Scientist: How does a nanobody grip a site made of an exposed strand, small nonpolar side chains and a glycine-rich loop, where much of the available hydrogen bonding is backbone? The target is a DsbA family protein from Alphaproteobacteria.

Target sequence: MIPHLVYFADPMCSWCWGFSPAIDAIARSHPDLPIRLVLGGLRPFTETPMDEQAKAKTRQHWQHVEAASGQPFDYGFFDRESFVYDTEPAARAVVAARRLDAGHAFPLNRRIAHAFYAENRDVTDPNVLISLAAEEGLEAEAFAAVLNDDATREETLADFAVSQASGVTGFPTLVAGPAAENRADYVAVAIGFRQTEAVLEAVGQFLRNNAS

Starting nanobody: DVQLVESGGGLVQPGGSLRLSCAASGRISFGTPMGWFRQAPGKEREFVVAIVGRIIINDAVSLEGRFTISRDNAKNTVYLQINSLRPEDTAVYYCASAKGPDLRDASIPESYDYWGQGTLVTVSS

Computed backbone of the complex, before any changes:
Amino acid sequence: MIPHLVYFADPMCSWCWGFSPAIDAIARSHPDLPIRLVLGGLRPFTETPMDEQAKAKTRQHWQHVEAASGQPFDYGFFDRESFVYDTEPAARAVVAARRLDAGHAFPLNRRIAHAFYAENRDVTDPNVLISLAAEEGLEAEAFAAVLNDDATREETLADFAVSQASGVTGFPTLVAGPAAENRADYVAVAIGFRQTEAVLEAVGQFLRNNAS
Amino acid sequence: DVQLVESGGGLVQPGGSLRLSCAASGRISFGTPMGWFRQAPGKEREFVVAIVGRIIINDAVSLEGRFTISRDNAKNTVYLQINSLRPEDTAVYYCASAKGPDLRDASIPESYDYWGQGTLVTVSS
């Protein structure tokens, strides 16, 4: 129909945190270009706490993301003795925000990522998620009710299924569509992390191709 | 295992168009990467375009939108439409597919498991 972007992401994905400046730059440069957020489900329903080997690998991973993106990281995270890296609650929080007011999905997604990576807050905790939603202007009681609603849980699983059905195996993934008039296809803008300048160039090319 | 056979190459004038076909011997699942690559004499194999599910992957700033991939699932065939042909488009064009559904690195030849024998496109100078 009209040109738009689809962003497959997870608020607890480090490369998505690194990609935040590119998303911000798109919104500034193209304020009328719709961006739909799909919660991709990085590690939903994980039950086992991180061991020291997993912490060491994750620390190196965060260092690579920081070097590539310039995004801030609070490495005090790795001092936690027992952390279960379950990405479902934070993803569901973003879906809950979307259900209450579609315009809150991106602000809350960004706020959760900042809280997790830059502030060392436990965003798997529903009380932390409710507090972050309140900071973003959602009423705490209404948000908590929607967060716990079975329909919200089902919609979150549906987002995960959309990502899988689209062939998305990693995050971030940014696509633009429709690829052409009368086609339901999308064109990849970014598969994985890319520098902001390259992303803006790809969005610009897509828009020029669709102006005809 | 999948066998891929390209067809539709030939000699064309600059500014002309061609449609290449890639017929697969077995069903290609919806999420399986299908890609087009090309190799000019003395050059490395170059990515042209791929499709994974509904997502088209272009490394196409240099290609300026002249290359369009499409798929006909009923015929188990992938197409490459090439418009506004230029002499530098002269190459052997290859179709490729990967084994399973994967959006990873669809632009990298090493990610593909099955390759056709190629079809030659010559654009007169």

Colleague: All structures and outcomes here are computed, so experiments could tell a different story. Numbering runs sequentially along each chain. At the start, the binder's CDR2 lies along the target strand around Y186, while CDR3 meets the target loop from G167 to T169. Each step modifies the best design so far, which we call the template.

Scientist: The first step is R54E/I57V/D102I. The binder's R54 rests on target A184 and pairs its backbone with Y186, I57 grazes A188 and I191, and D102 hydrogen-bonds to T169. What happens?

Colleague: The predicted effect is strongly negative, and no reliable pose emerges. Reversing a charge near target D185 or removing the polar partner of T169 could each hurt, but the edits cannot be separated. We keep the starting design.

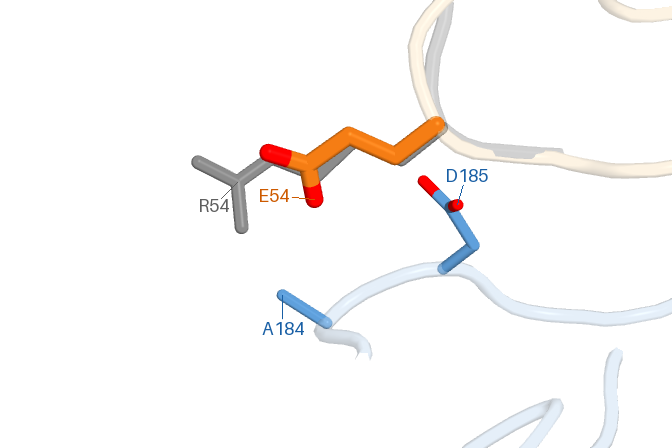
R54E near target A184 and D185, overlaid on the earlier pose, with the old side chain gray, the new one orange and target residues blue. These views use one predicted model apiece and draw its polar contacts as dashes; the text goes by what most predictions agree on, which may be fewer bonds.

Scientist: What about G100K, at a CDR3 glycine with no steady contact to the target?

Colleague: Predicted binding is stronger, and this becomes the template. The lysine makes no lasting contact either, but the binder's I57 now packs on target I191. Replacing a flexible glycine may steady CDR3, though that is an inference.

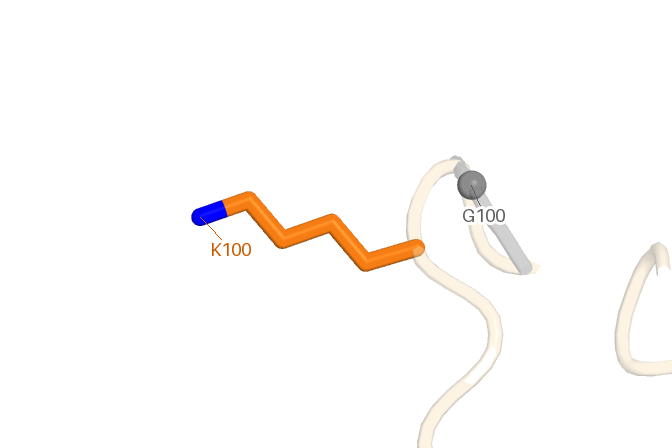
G100K, with no target residue close enough to draw.

Scientist: Next is R54K/I55A/N58I, all in CDR2. R54 pairs with the backbone of target Y186, I55 packs against S166, V175 and A188, and N58 just brushes V187.

Colleague: The calculation heavily disfavors it and cannot place the binder confidently, so the template stands. Alanine would leave much of the space filled by I55 empty. That is a plausible cause, although the other edits may contribute.

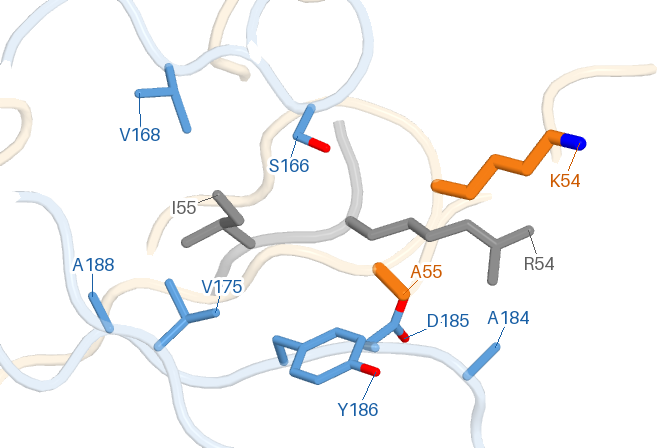
I55A and R54K overlaid on the earlier pose, with target residues including S166, V175, A184, Y186 and A188.

Scientist: How does D102Y fare on its own? That aspartate hydrogen-bonds to target T169.

Colleague: It is computed to be unfavorable and is dropped. The tyrosine only skims T169, and the hydrogen bond is gone. Its hydroxyl sits at the end of a long, rigid ring, probably in the wrong place to substitute for a compact carboxylate.

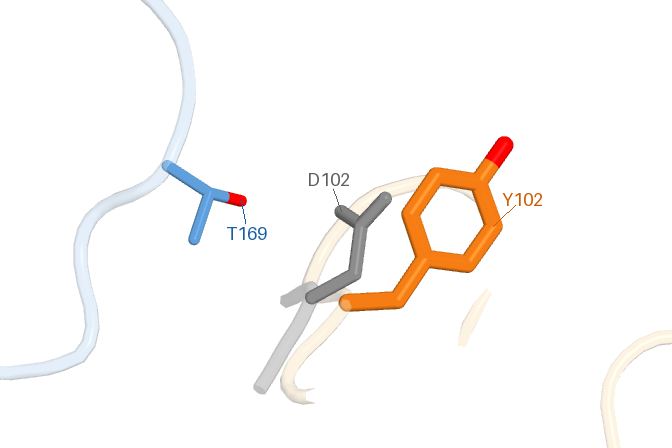
D102Y beside target T169.

Scientist: And S111G, farther along CDR3, where the serine has no steady target contact?

Colleague: The modelled interface improves, so S111G joins G100K in the template. The glycine also stays clear of the target, and the contacts offer no explanation for the gain.

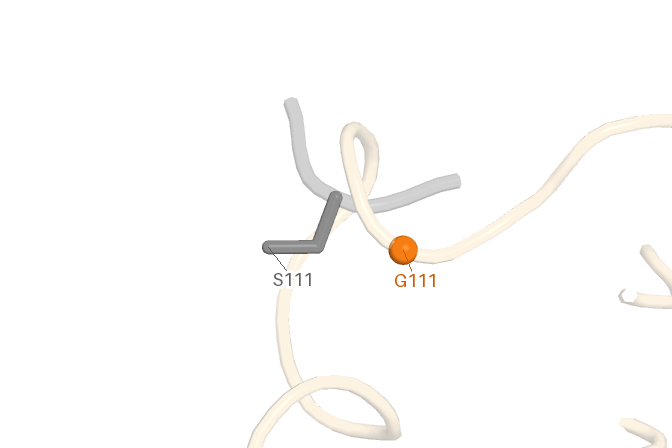
S111G, with no target residue within drawing range.

Scientist: Take R54F/P101S/L103W. R54 hydrogen-bonds to the backbones of target A184 and Y186, and P101 lightly touches G167 and T169. L103 pairs its backbone with G167 and packs on G167, V168 and I191.

Colleague: Predicted binding is far weaker, with no dependable pose, and the edits are discarded. Phenylalanine has no side-chain donor to offer A184, and tryptophan may be too large for the leucine's place. No single edit can be blamed.

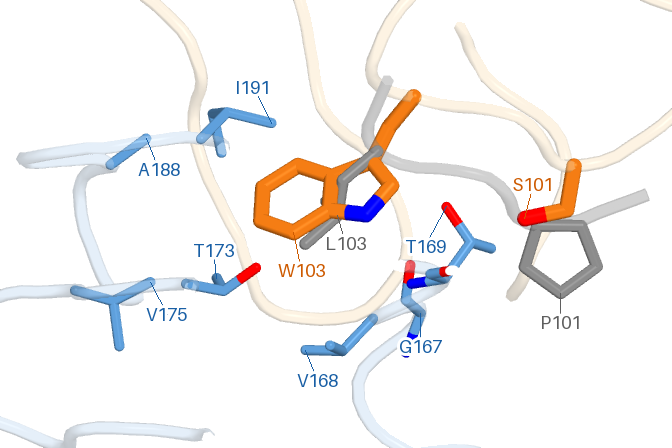
L103W and P101S, with target residues including G167, V168, T169 and I191.

Scientist: What does I56P do? The binder's I56 packs on target D185 and V187, and its backbone hydrogen-bonds with Y186 and A188.

Colleague: Its predicted effect is severely negative, leaving no credible pose, so I56 stays. Proline lacks the amide hydrogen that strand pairing uses, and its ring restricts the backbone. It probably breaks the pairing with the target strand.

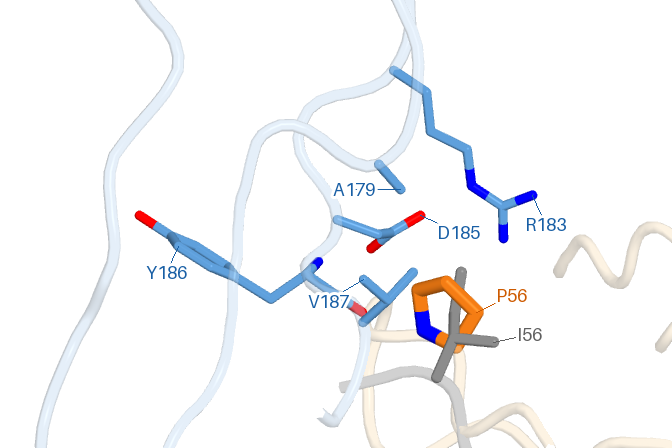
I56P overlaid on the earlier pose, near target D185, Y186 and V187.

Scientist: And I55P next door, where the isoleucine packs against target V175 and A188?

Colleague: That is computed to be highly unfavorable, again without a trustworthy pose, and the template is unchanged. Proline would give up much of the nonpolar reach of I55. It may also distort the backbone between R54 and I56, both of which pair with the target.

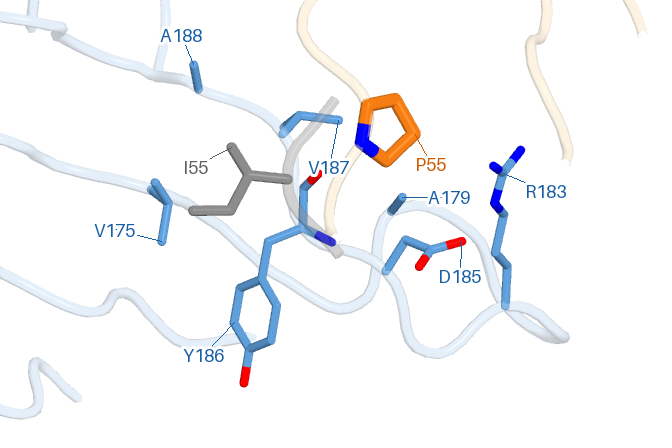
I55P overlaid on the earlier pose, with target residues including V175, Y186, V187 and A188.

Scientist: Over in CDR3, consider D102P. Here the aspartate both hydrogen-bonds to target T169 and packs against it.

Colleague: The modelled interface deteriorates sharply, so the edit is rejected. P102 makes no steady contact. The binder's P101 now packs on T169, but L103 loses its backbone bond and its packing with target G167. Consecutive prolines probably reshape the loop, spreading the damage to a neighbor.

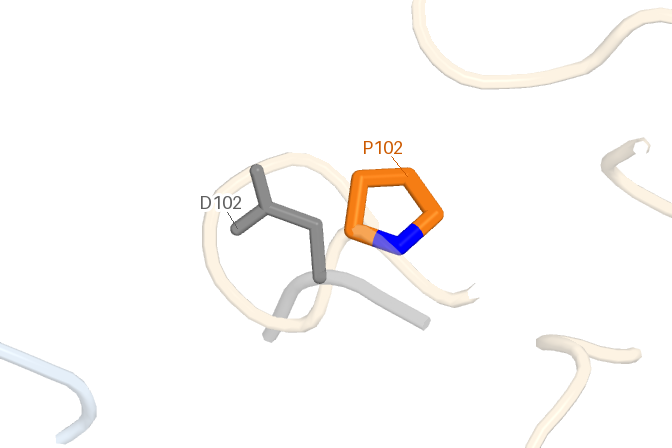
D102P, with the old binder overlaid on the new pose and no target residue close enough to draw.

Scientist: Now G53S/K99L/P101V. Neither G53 nor K99 has a steady target contact, while P101 grazes target G167 and T169.

Colleague: The calculation favors this set, and all three edits enter the template. S53 packs on target S166, V101 lightly brushes Q164 through G167 as well as T169, and L99 stays out of contact. A small serine may fill a gap, and valine may let the loop settle differently, but the credit belongs to the group.

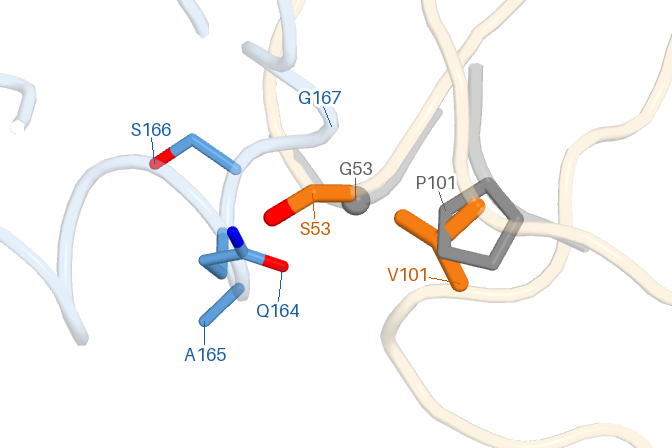
P101V and G53S beside target Q164, A165, S166 and G167.

Scientist: What comes of L103Q? The leucine has its backbone bond to target G167 and its packing on G167, V168 and I191.

Colleague: Predicted binding is much weaker, so L103 is retained. Glutamine still hydrogen-bonds to the G167 backbone and packs on I191, but no longer packs on G167 or V168. Elsewhere, binder I57 loses its packing on target I191, while binder I69 and D102 lose their bonds to target R183 and T169. Binder T68 gains contact with target E181. A polar amide seems ill suited to this nonpolar patch, and the whole binder may shift.

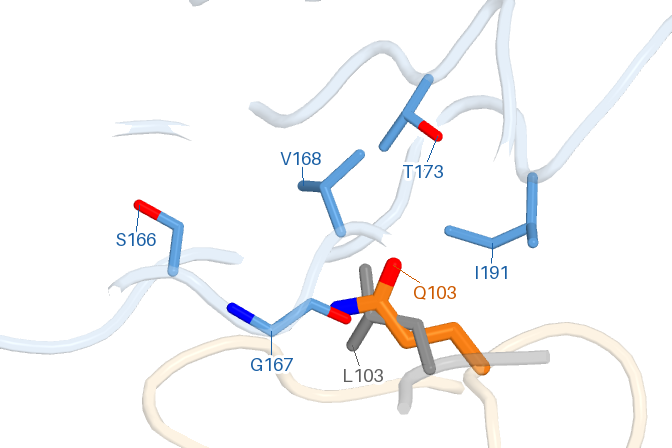
L103Q among target S166, G167, V168, T173 and I191.

Scientist: How about N58Y? In this template, the asparagine has no steady contact with the target.

Colleague: The predicted effect is about neutral, and the template keeps N58. The tyrosine packs on target V187, but the binder's I56 stops doing so. One contact appears simply to replace another.

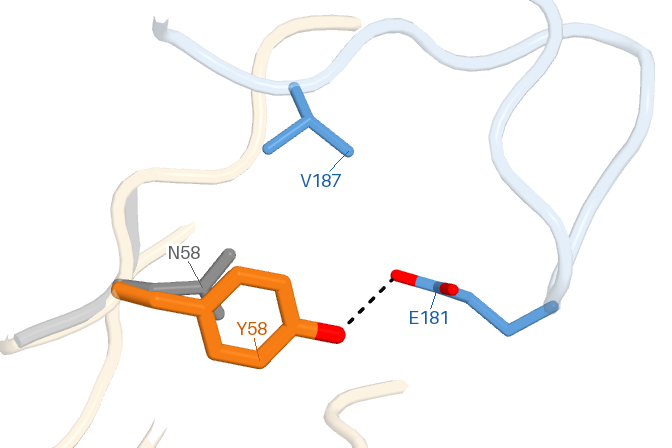
N58Y near target E181 and V187.

Scientist: Then there is S53W/I56Y/L103H. S53 packs on target S166, I56 pairs with Y186 and A188 while touching D185 and V187, and L103 sits against G167, V168 and I191.

Colleague: The combination is strongly disfavored by the calculation, which finds no convincing pose, and it is set aside. Rings replace smaller side chains in both binding loops, so crowding is a reasonable guess, though we cannot say where.

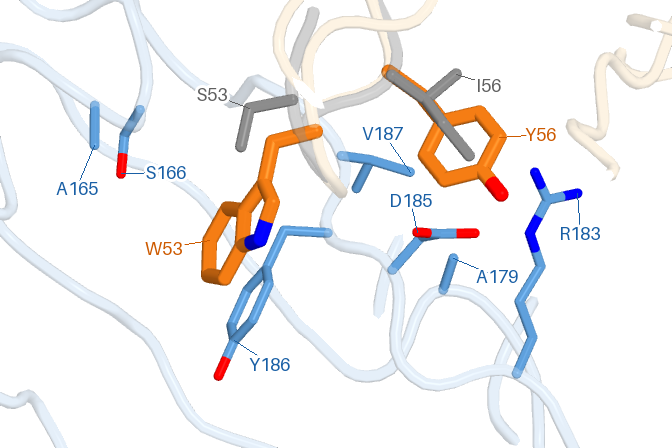
I56Y and S53W overlaid on the earlier pose, with target residues including A165, S166, D185, Y186 and V187.

Scientist: What about S29T in CDR1, where the serine makes no lasting target contact?

Colleague: Predicted binding is essentially unchanged, and the edit is not carried forward. Threonine makes no steady contact either, so its extra methyl group presumably has nothing on the target to engage.

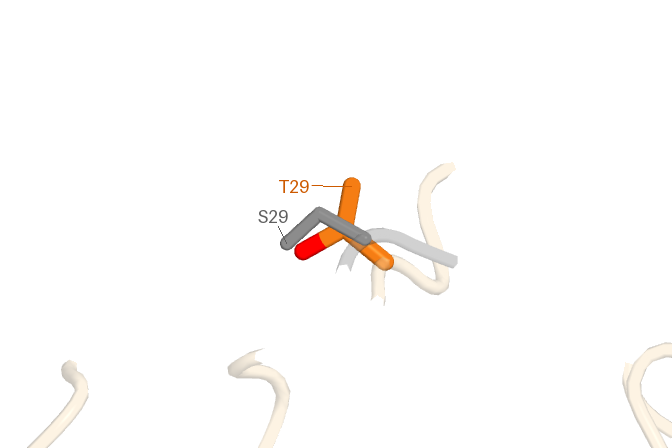
S29T, with no target residue near enough to show.

Scientist: Consider D102Q, which puts an amide in place of the aspartate that bonds to and packs on target T169.

Colleague: The predicted effect is negative, so D102 remains. Glutamine merely grazes target G167, and the binder's R104 also loses its hydrogen bond and packing with T169. Together with the tyrosine and proline results, this suggests that the short reach of aspartate, its charge, or both help organize the loop around T169.

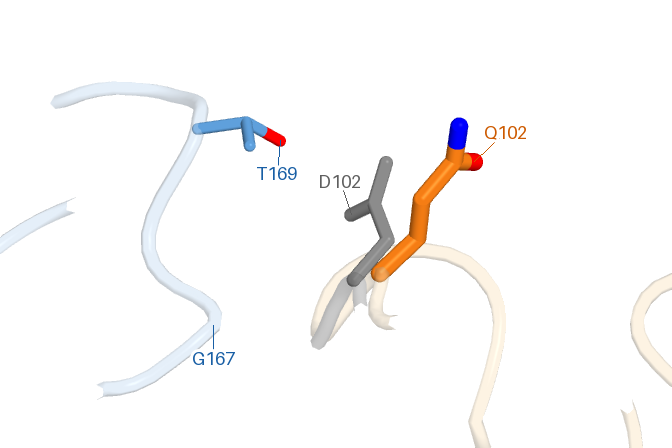
D102Q near target G167 and T169.

Scientist: And V52G? That CDR2 valine only lightly touches target S166 and G167.

Colleague: The modelled interface deteriorates greatly, and V52 is kept. Glycine makes no steady contact, binder I69 loses its bond to target R183, and L103 loses its backbone pairing with G167. Binder T68 again picks up target E181. The valine probably supports the shape of the binding loops, which would matter more than its slight contact suggests.

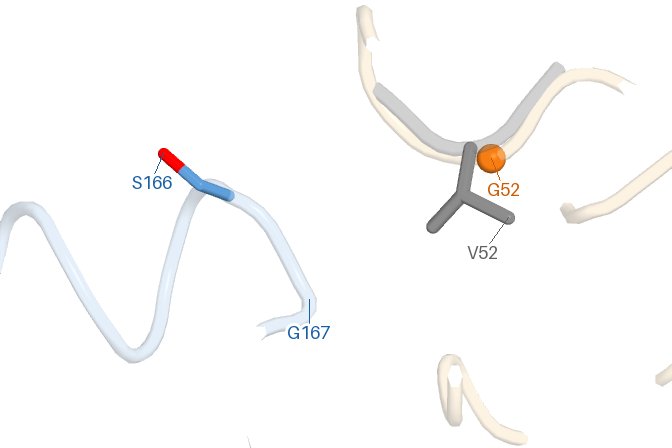
V52G beside target S166 and G167.

Scientist: Which design comes out best overall?

Colleague: The template carrying G53S/K99L/G100K/P101V/S111G. Its predicted binding is far stronger than that of the starting nanobody, and its modelled interface is confident.

Final sequence: DVQLVESGGGLVQPGGSLRLSCAASGRISFGTPMGWFRQAPGKEREFVVAIVSRIIINDAVSLEGRFTISRDNAKNTVYLQINSLRPEDTAVYYCASALKVDLRDASIPEGYDYWGQGTLVTVSS

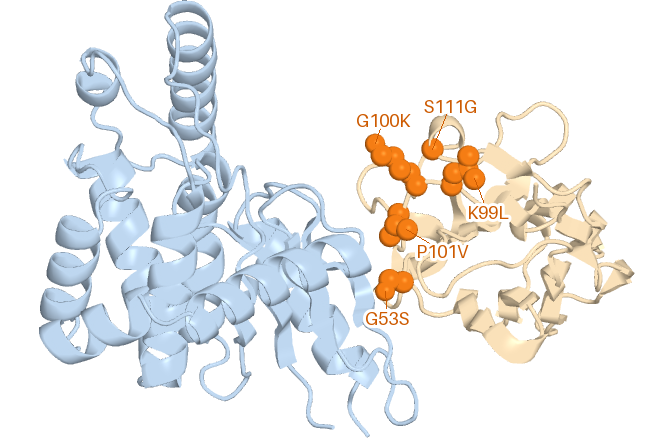
The final complex, with the target pale blue, the binder pale orange and side chains that differ from the start as orange spheres.

Scientist: So what does this target want from a binder?

Colleague: The predictions favor a CDR2 that pairs with the target strand, using the backbone of R54 with Y186 and that of I56 with Y186 and A188. Around it they favor aliphatic packing: binder I55 on target V175 and A188, I56 on D185 and V187, and I57 on I191. The best design also has a small S53 against target S166, and hydrogen bonds from R54 to A184 and framework I69 to R183.

In CDR3, they favor a nonpolar leucine at 103 against target G167, V168 and I191, with a short aspartate at 102 and R104 engaging T169. The computed gains come from the margins of this core, sometimes without direct contact. The edits to avoid are proline at binder positions 55, 56 or 102, tyrosine or glutamine at 102, glutamine at 103, and glycine at 52. Large rings at 53, 54, 56 and 103 also look risky, though they appear only in combinations.